User: A phenylalanine sits in a loop of my target, a transferase from Flavobacteriaceae, in a site rich in tyrosines and histidines. I have a 63-residue minibinder aimed there.

The target sequence is MNNSIISDKATIGKNVSIGHFCIIEDDVVIGDNTVLRNYVELRRGTVIGEHCYIDSRVSSSGNCQIGDHVIVRYDSIIARGVRIDDHAYICPKLMTNNLNTEKDSIGGAYIGKHAFIGTSCVLQHGISIGNHAVIGALSFVNKDVPTSEVWYGNPATFRKKKGN

The starting binder is PNFGPFAQEEVEEMFQDFAEDPVLAEFALDHFRETGMFQVFMGAEAEDPEAEFLEAMDEFLNQ

A model of the two together, with the target as the first chain:
Amino acid sequence: MNNSIISDKATIGKNVSIGHFCIIEDDVVIGDNTVLRNYVELRRGTVIGEHCYIDSRVSSSGNCQIGDHVIVRYDSIIARGVRIDDHAYICPKLMTNNLNTEKDSIGGAYIGKHAFIGTSCVLQHGISIGNHAVIGALSFVNKDVPTSEVWYGNPATFRKKKGN
Amino acid sequence: PNFGPFAQEEVEEMFQDFAEDPVLAEFALDHFRETGMFQVFMGAEAEDPEAEFLEAMDEFLNQ
């Protein structure tokens, strides 16, 4: 018994590991072989695919989607409407903004396949991180990042193509 | 060693995390292999970036 509260309206796949003190709300879907560490809170409608690693103190705001083979390191906040595509690696302490200061419609950021997001980054609502993009640590990303580019800074700007 | 766009301290914290959590390490190292991140960490001139990354990790953990 691991002291977690799991809604009976959640769909939990096979061989899912759930640590201590997790809260899994209604309509959450967790795919096969996914690992949740401790103190993970997944609010209503969060979908997580298979073979993911969701580290301790990761929180989702609900109605967000994480694909397959995704790694989300500790203390990251996945806002409502965010989409993280397959094979992305999210370093610790990612913040995803889901409201602008004018309180317009909330648009979740998109993080593309195989993207790597460095420690303590902030992603503005509505931006897209392209496939294979690399975002360096401590970056504020407020513009779309094309496929396979390396960006960092506050605000983040293009630095080079991946592999150069 | 120089770790591309990442501070040495950031990468070394990752090494420590991998040592303390073998499940995380397995997921992460598979990811780095599939995505070419070993080359990003070790630089464009690295001939065997995965081996160089693992050696750097071993050196840090055994200091």

How do they meet?

Advisor: That target residue is Phe116, and the binder surrounds it with Phe6, Phe32, Met37 and Phe41. The binder's second helix lies across the target's Tyr53, Ile71 and Tyr89, while its Asp17 and Asp21 form salt bridges with the target's Arg73 and Arg37. All structures and binding effects here are model predictions, so experiments might show something different.

User: Each mutant builds on the incumbent, the best design so far, and is compared with it. What does P5D+F6M do?

Advisor: The pair is predicted to be tolerated, and the starting design remains the incumbent. In the binder's opening loop, Pro5 rests against the target's Val150 and Tyr152, whereas Asp5 forms a salt bridge with Lys160. Met6 keeps Phe6's contact with target Phe116 but loses Val134. The new charge pair may offset the lost nonpolar contact.

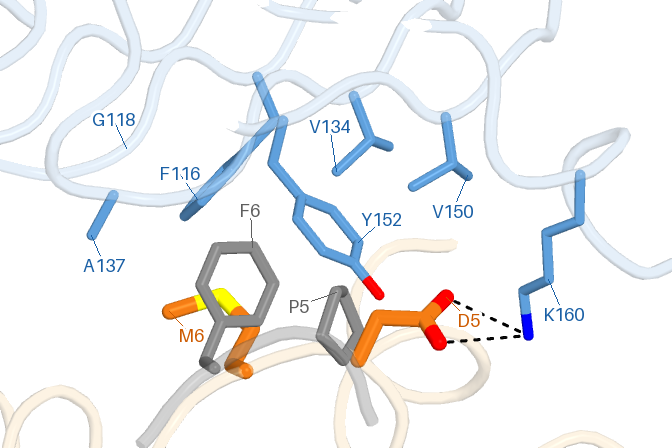
P5D+F6M near target Phe116, Val134, Val150, Tyr152 and Lys160, with old side chains gray, new ones orange and target residues blue. Throughout, dashed lines are the polar contacts of just the one model drawn; the text counts only contacts that most of the models share.

User: What about F18N+M37L?

Advisor: Predicted affinity is lower. In the incumbent, Phe18 on the first helix only grazes the target's Tyr89, and Met37 on the third leans on Phe116. The mutant cannot be placed reliably on the target, so its contacts are unknown, and either change could be responsible.

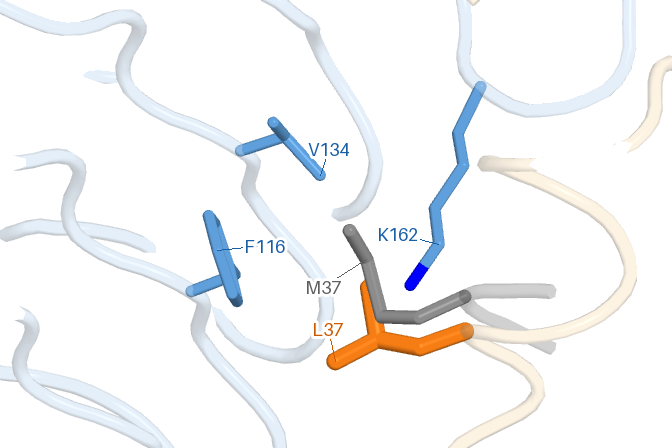
M37L beside target Phe116, Val134 and Lys162.

User: And P5D+F27M?

Advisor: The predicted effect is positive, making this the new incumbent. Asp5 pairs with the target's Lys160 while touching Tyr152. On the second helix, Met27 retains Phe27's contacts with target Cys52, Tyr53 and Ile71 but gives up Val35. A flexible chain may fit there more easily than a rigid ring, though this mutant alone cannot divide the credit.

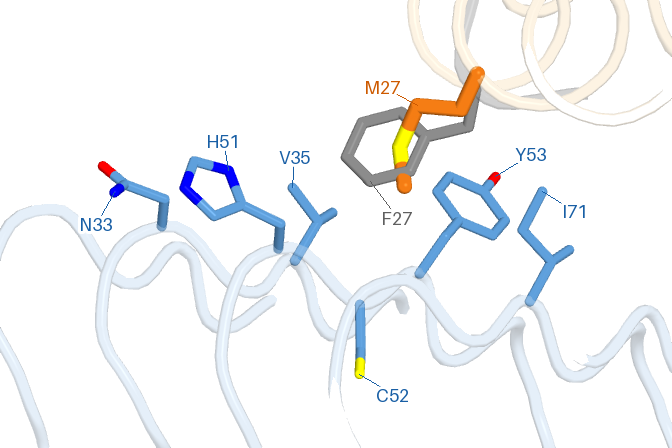
F27M among target Val35, Cys52, Tyr53 and Ile71.

User: How does E34H compare?

Advisor: Predicted affinity is about the same, so the incumbent stays. Glu34, on the second helix, hydrogen-bonds to the target's His87, while His34 merely brushes His132. Binder Glu10 also loses its bond to the backbone of target Thr119. Neither bond seems essential here.

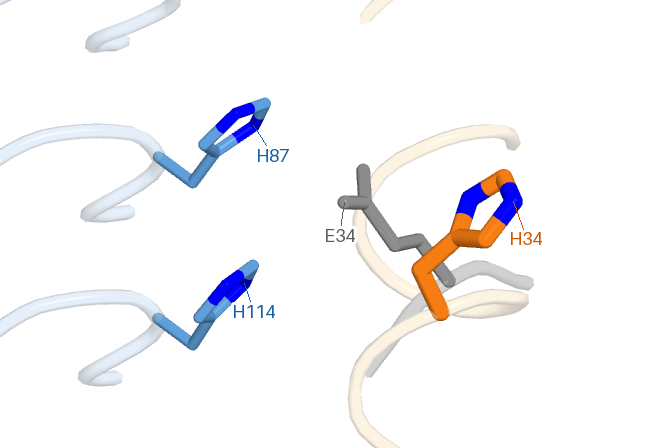
E34H near target His87 and His114.

User: What happens with E13L?

Advisor: The predicted effect is neutral, and the change is not kept. Glutamate and leucine at this first-helix position both make only glancing contact with the target's Tyr74, so leucine probably finds little surface to cover. Binder Asp5 gains a hydrogen bond to target Tyr152, without evident benefit.

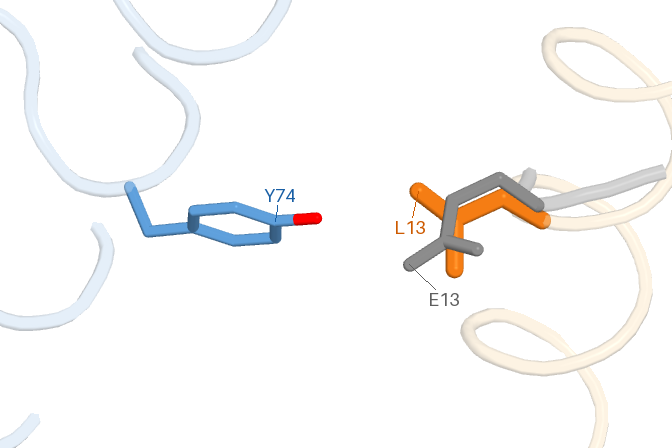
E13L next to target Tyr74.

User: What does F18Y+F32Q do?

Advisor: It is predicted to be damaging. Tyr18, like Phe18, hardly reaches the target's Tyr89. Phe32, on the second helix, lies against both Tyr89 and Phe116, but Gln32 settles against neither, and small gains elsewhere do not compensate. Putting a polar amide between aromatic rings is the likelier cause, although the changes are not separated.

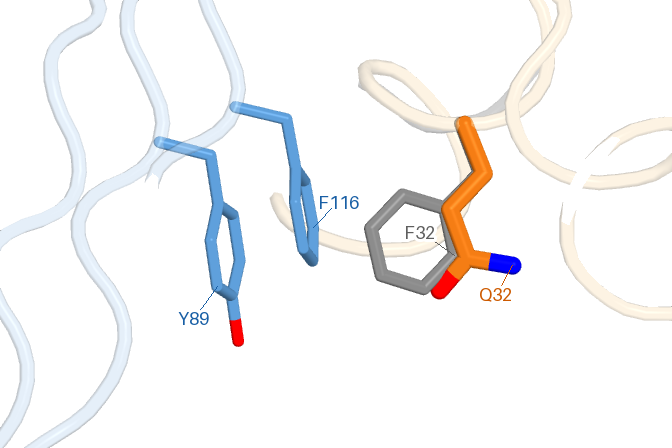
F32Q with target Tyr89 and Phe116.

User: And F32W on its own?

Advisor: The predicted effect is negative. Trp32 touches the target's Tyr89 and Phe116 just as Phe32 does, so the contacts do not explain the loss. The larger indole may be harder to accommodate.

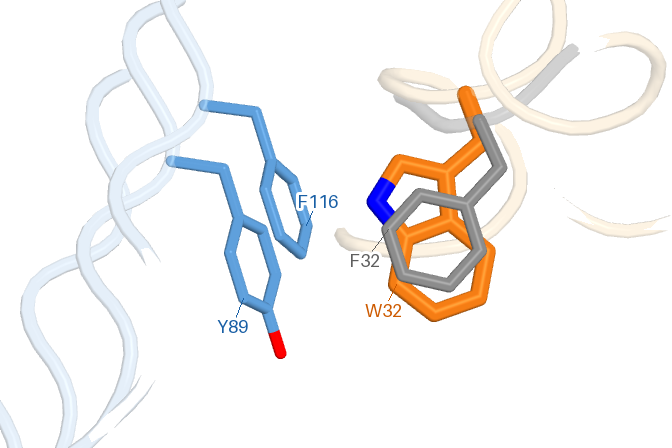
F32W beside target Tyr89 and Phe116.

User: What about T35S?

Advisor: This change is predicted to be advantageous and joins the incumbent. Thr35, at the end of the second helix, rests on the target's His114 and hydrogen-bonds through its backbone to Lys162. Ser35 keeps both interactions and adds a hydrogen bond to His114, while binder Met37 now reaches target Val134. Removing the methyl group plausibly frees the hydroxyl to face the histidine.

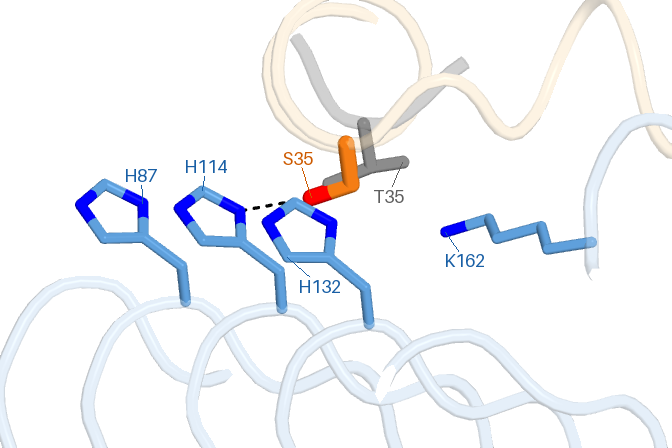
T35S near target His87, His114 and Lys162.

User: How does L24I+A44F fare?

Advisor: Predicted affinity is far lower. On the second helix, Ile24 keeps Leu24's contacts with the target's Tyr53 and Arg73 and adds Ile71. In the loop after the third helix, Phe44 only skims target Gly163, much as Ala44 does. Elsewhere, binder Asp21 stops resting against target Tyr53, and Ser35 loses its bond to target His114. Branching near the helix backbone or a poorly buried ring could be at fault, but neither change is isolated.

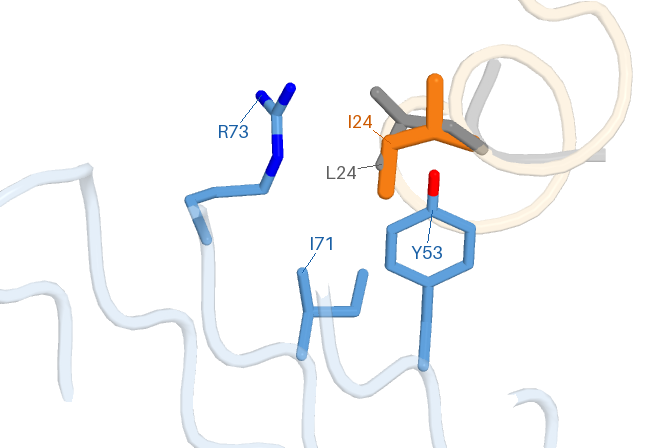
L24I against target Tyr53, Ile71 and Arg73.

User: What is the effect of F41M?

Advisor: It is predicted to be damaging. Phe41, on the third helix, sits against the target's Phe116, and Met41 finds no lasting contact. Binder Asp5 also slips off target Tyr152, and Ser35 loses its bond to His114. Ring-to-ring contact here may help steady the surrounding interface.

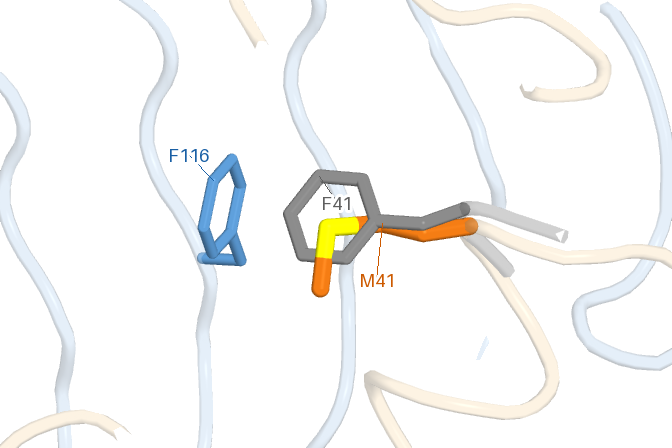
F41M beside target Phe116.

User: And M27F?

Advisor: Predicted affinity drops, so Met27 stays. Phe27 touches more of the target, adding Val35 and His51 to Cys52, Tyr53 and Ile71, while binder Glu10 loses its bond to the backbone of target Thr119. More contact need not mean a better fit. This reversal suggests that methionine contributed to the gain from P5D+F27M.

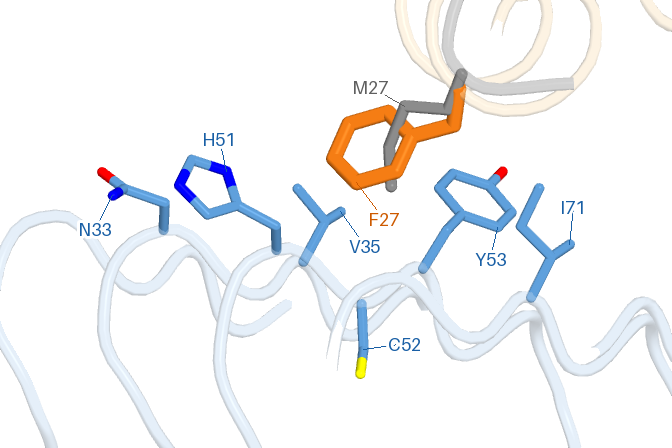
M27F among target Val35, His51, Cys52, Tyr53 and Ile71.

User: What does F32L do?

Advisor: It is predicted to be tolerated, leaving the incumbent in place. Leu32 lets go of the target's Tyr89 but still covers Phe116. Taken with the tryptophan and glutamine mutants, this suggests that moderate size and nonpolar character matter more than aromaticity.

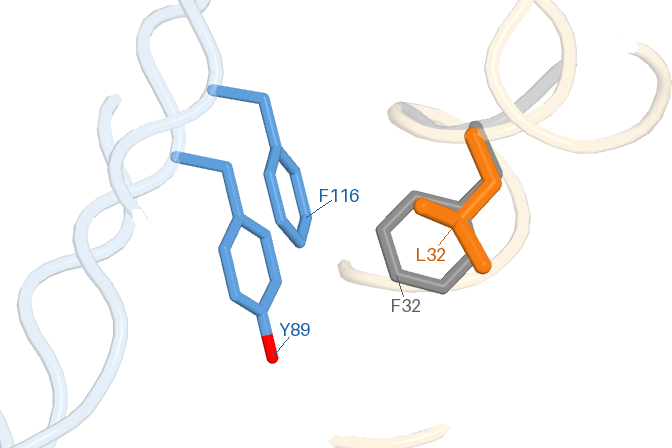
F32L with target Tyr89 and Phe116.

User: What about E10R?

Advisor: The predicted effect is negative. Glu10, on the first helix, hydrogen-bonds to the side chain and backbone of the target's Thr119, whereas Arg10 has no stable partner. Binder Glu13 also loses a hydrogen bond to target Tyr74. Arginine is longer and donates hydrogen bonds, so it probably cannot replace a carboxylate that accepts them.

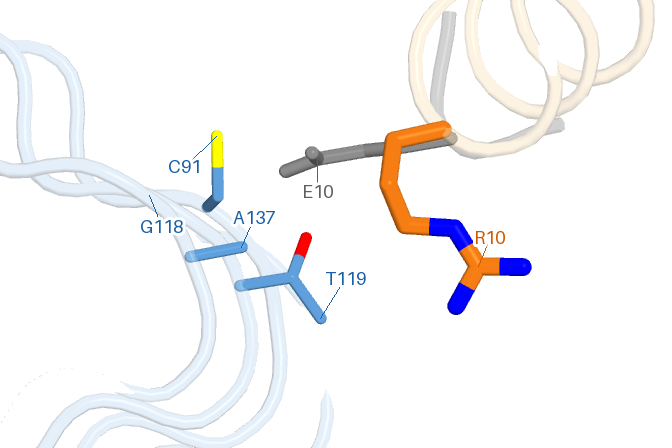
E10R near target Gly118, Thr119 and Ala137.

User: How does M14F+M27L compare?

Advisor: Predicted affinity is lower. Met14, on the first helix, only grazes the target's Tyr89 and Phe116, while Phe14 presses against both and Cys91. Leu27 keeps target Tyr53 and Ile71 but loses Cys52. The binder's Glu10 and Glu13 lose their bonds to target Thr119 and Tyr74. The new ring may displace the first helix, though either change could contribute.

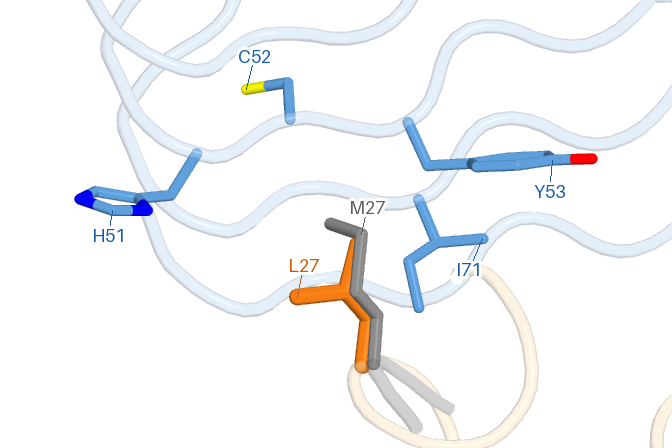
M27L near target Cys52, Tyr53 and Ile71.

User: And H31N?

Advisor: The predicted effect is strongly positive, and this mutant becomes the incumbent. His31, on the second helix, lies against the target's His87 and Tyr89 and hydrogen-bonds to their backbones. Asn31 keeps just the bond to the His87 backbone and the contact with Tyr89. Binder Glu10 and Glu13 also lose bonds to the target's Thr119 backbone and Tyr74. The contacts do not account for so large a gain, but a compact amide may meet the backbone with less crowding than a ring.

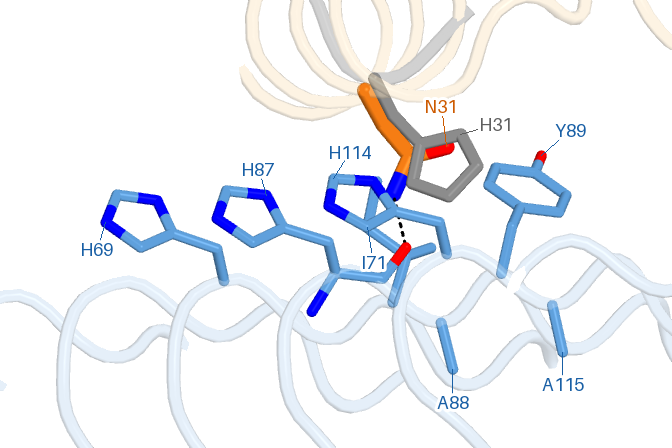
H31N among target Ile71, His87, Ala88 and Tyr89.

User: What happens with D5P?

Advisor: Predicted affinity is essentially unchanged, so Asp5 stays. Pro5 trades the salt bridge with the target's Lys160 for contact with Val150 and keeps Tyr152, while binder Phe6 gains target Val134 and Gly136. Charge pairing and nonpolar contact seem to serve this loop about equally.

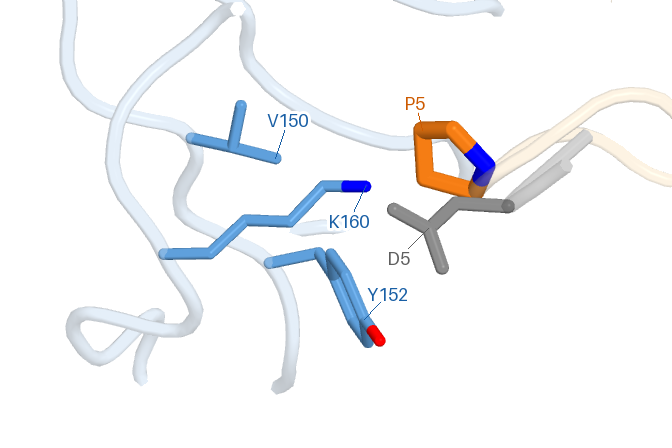
D5P near target Val150, Tyr152 and Lys160.

User: What about D5F+S35T?

Advisor: Together they are predicted to be tolerated, and neither is carried forward. Phe5 replaces the salt bridge with broad contact across the target's Val134, Val150, Tyr152 and Lys160. Thr35 loses serine's hydrogen bond to target His114, while binder Glu10 and Glu13 regain their lost bonds. Since serine was favored earlier, a gain at position 5 may mask a loss at 35.

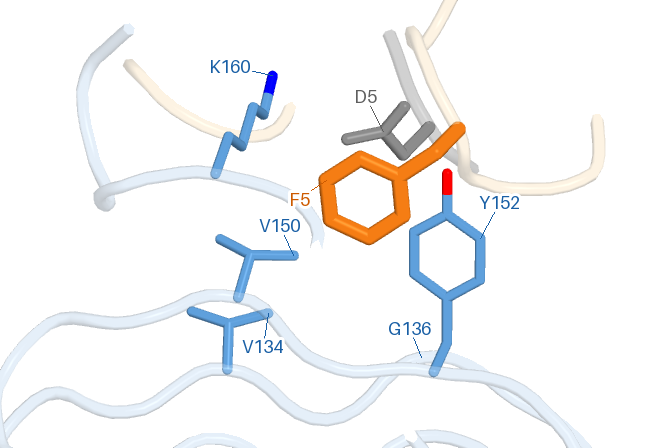
D5F against target Val134, Val150, Tyr152 and Lys160.

User: What does F32R do?

Advisor: It is predicted to be severely damaging. Phe32 lies against the target's Tyr89 and Phe116, and with arginine there, no dependable binding arrangement emerges. Burying a long, charged side chain in this nonpolar patch is probably too costly.

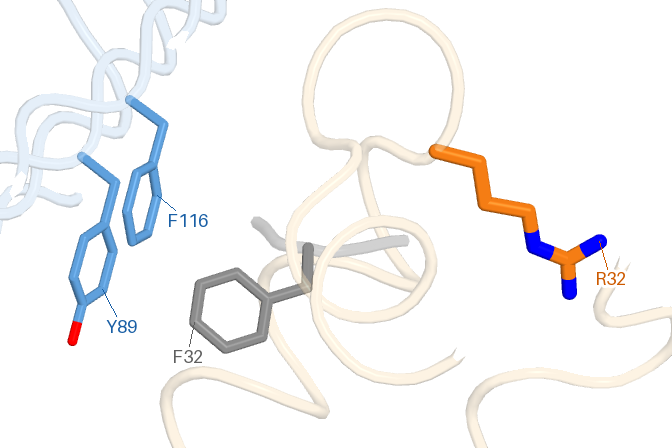
F32R near target Tyr89 and Phe116, with the mutant laid onto the earlier design's pose.

User: And M27L alone?

Advisor: The predicted effect is neutral, so Met27 remains. In this incumbent, methionine touches the target's His51, Cys52 and Tyr53, while leucine touches only Tyr53, which apparently suffices. That points toward M14F as the problem in M14F+M27L, although that mutant still had His31.

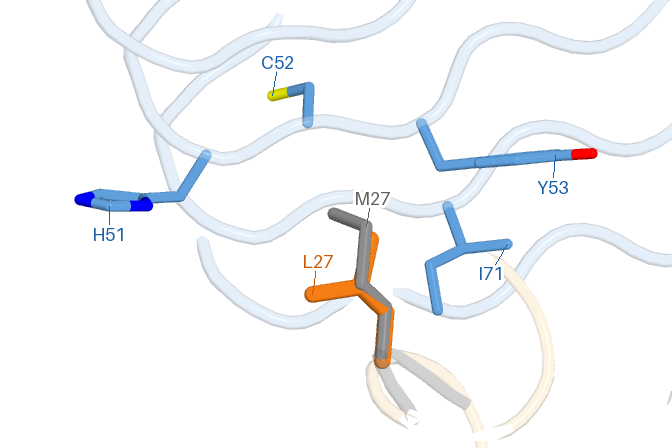
M27L beside target His51, Cys52 and Tyr53.

User: Which design is best overall?

Advisor: The incumbent, carrying P5D+F27M+H31N+T35S. Its predicted affinity is far higher than the starting binder's, and its interface is modelled with confidence.

Its sequence is PNFGDFAQEEVEEMFQDFAEDPVLAEMALDNFRESGMFQVFMGAEAEDPEAEFLEAMDEFLNQ

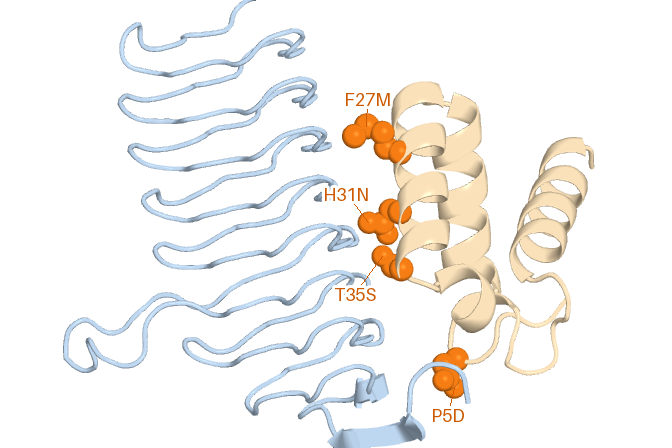
The final complex, with the target pale blue, the binder pale orange and side chains that differ from the start as orange spheres.

User: So what does this target want from a binder?

Advisor: The predictions favor nonpolar cover for the target's Phe116, supplied by binder positions 6, 32, 37 and 41. Position 41 prefers phenylalanine to methionine, and position 32 takes phenylalanine or leucine. Near the target's Tyr53, binder position 27 does best with methionine or leucine.

Beside these patches, they favor small polar side chains: Asn31 bonding to the backbone of target His87, and Ser35 to target His114. Binder Asp17 and Asp21 keep their salt bridges with target Arg73 and Arg37, though no mutant tests them. Positions 5, 13 and 34 appear more permissive.

The predictions argue against arginine at 10 or 32, tryptophan and probably glutamine at 32, phenylalanine at 27, and the pair L24I+A44F. At positions 27, 31 and 35, they favor a smaller side chain than the starting one, even where it touches less of the target.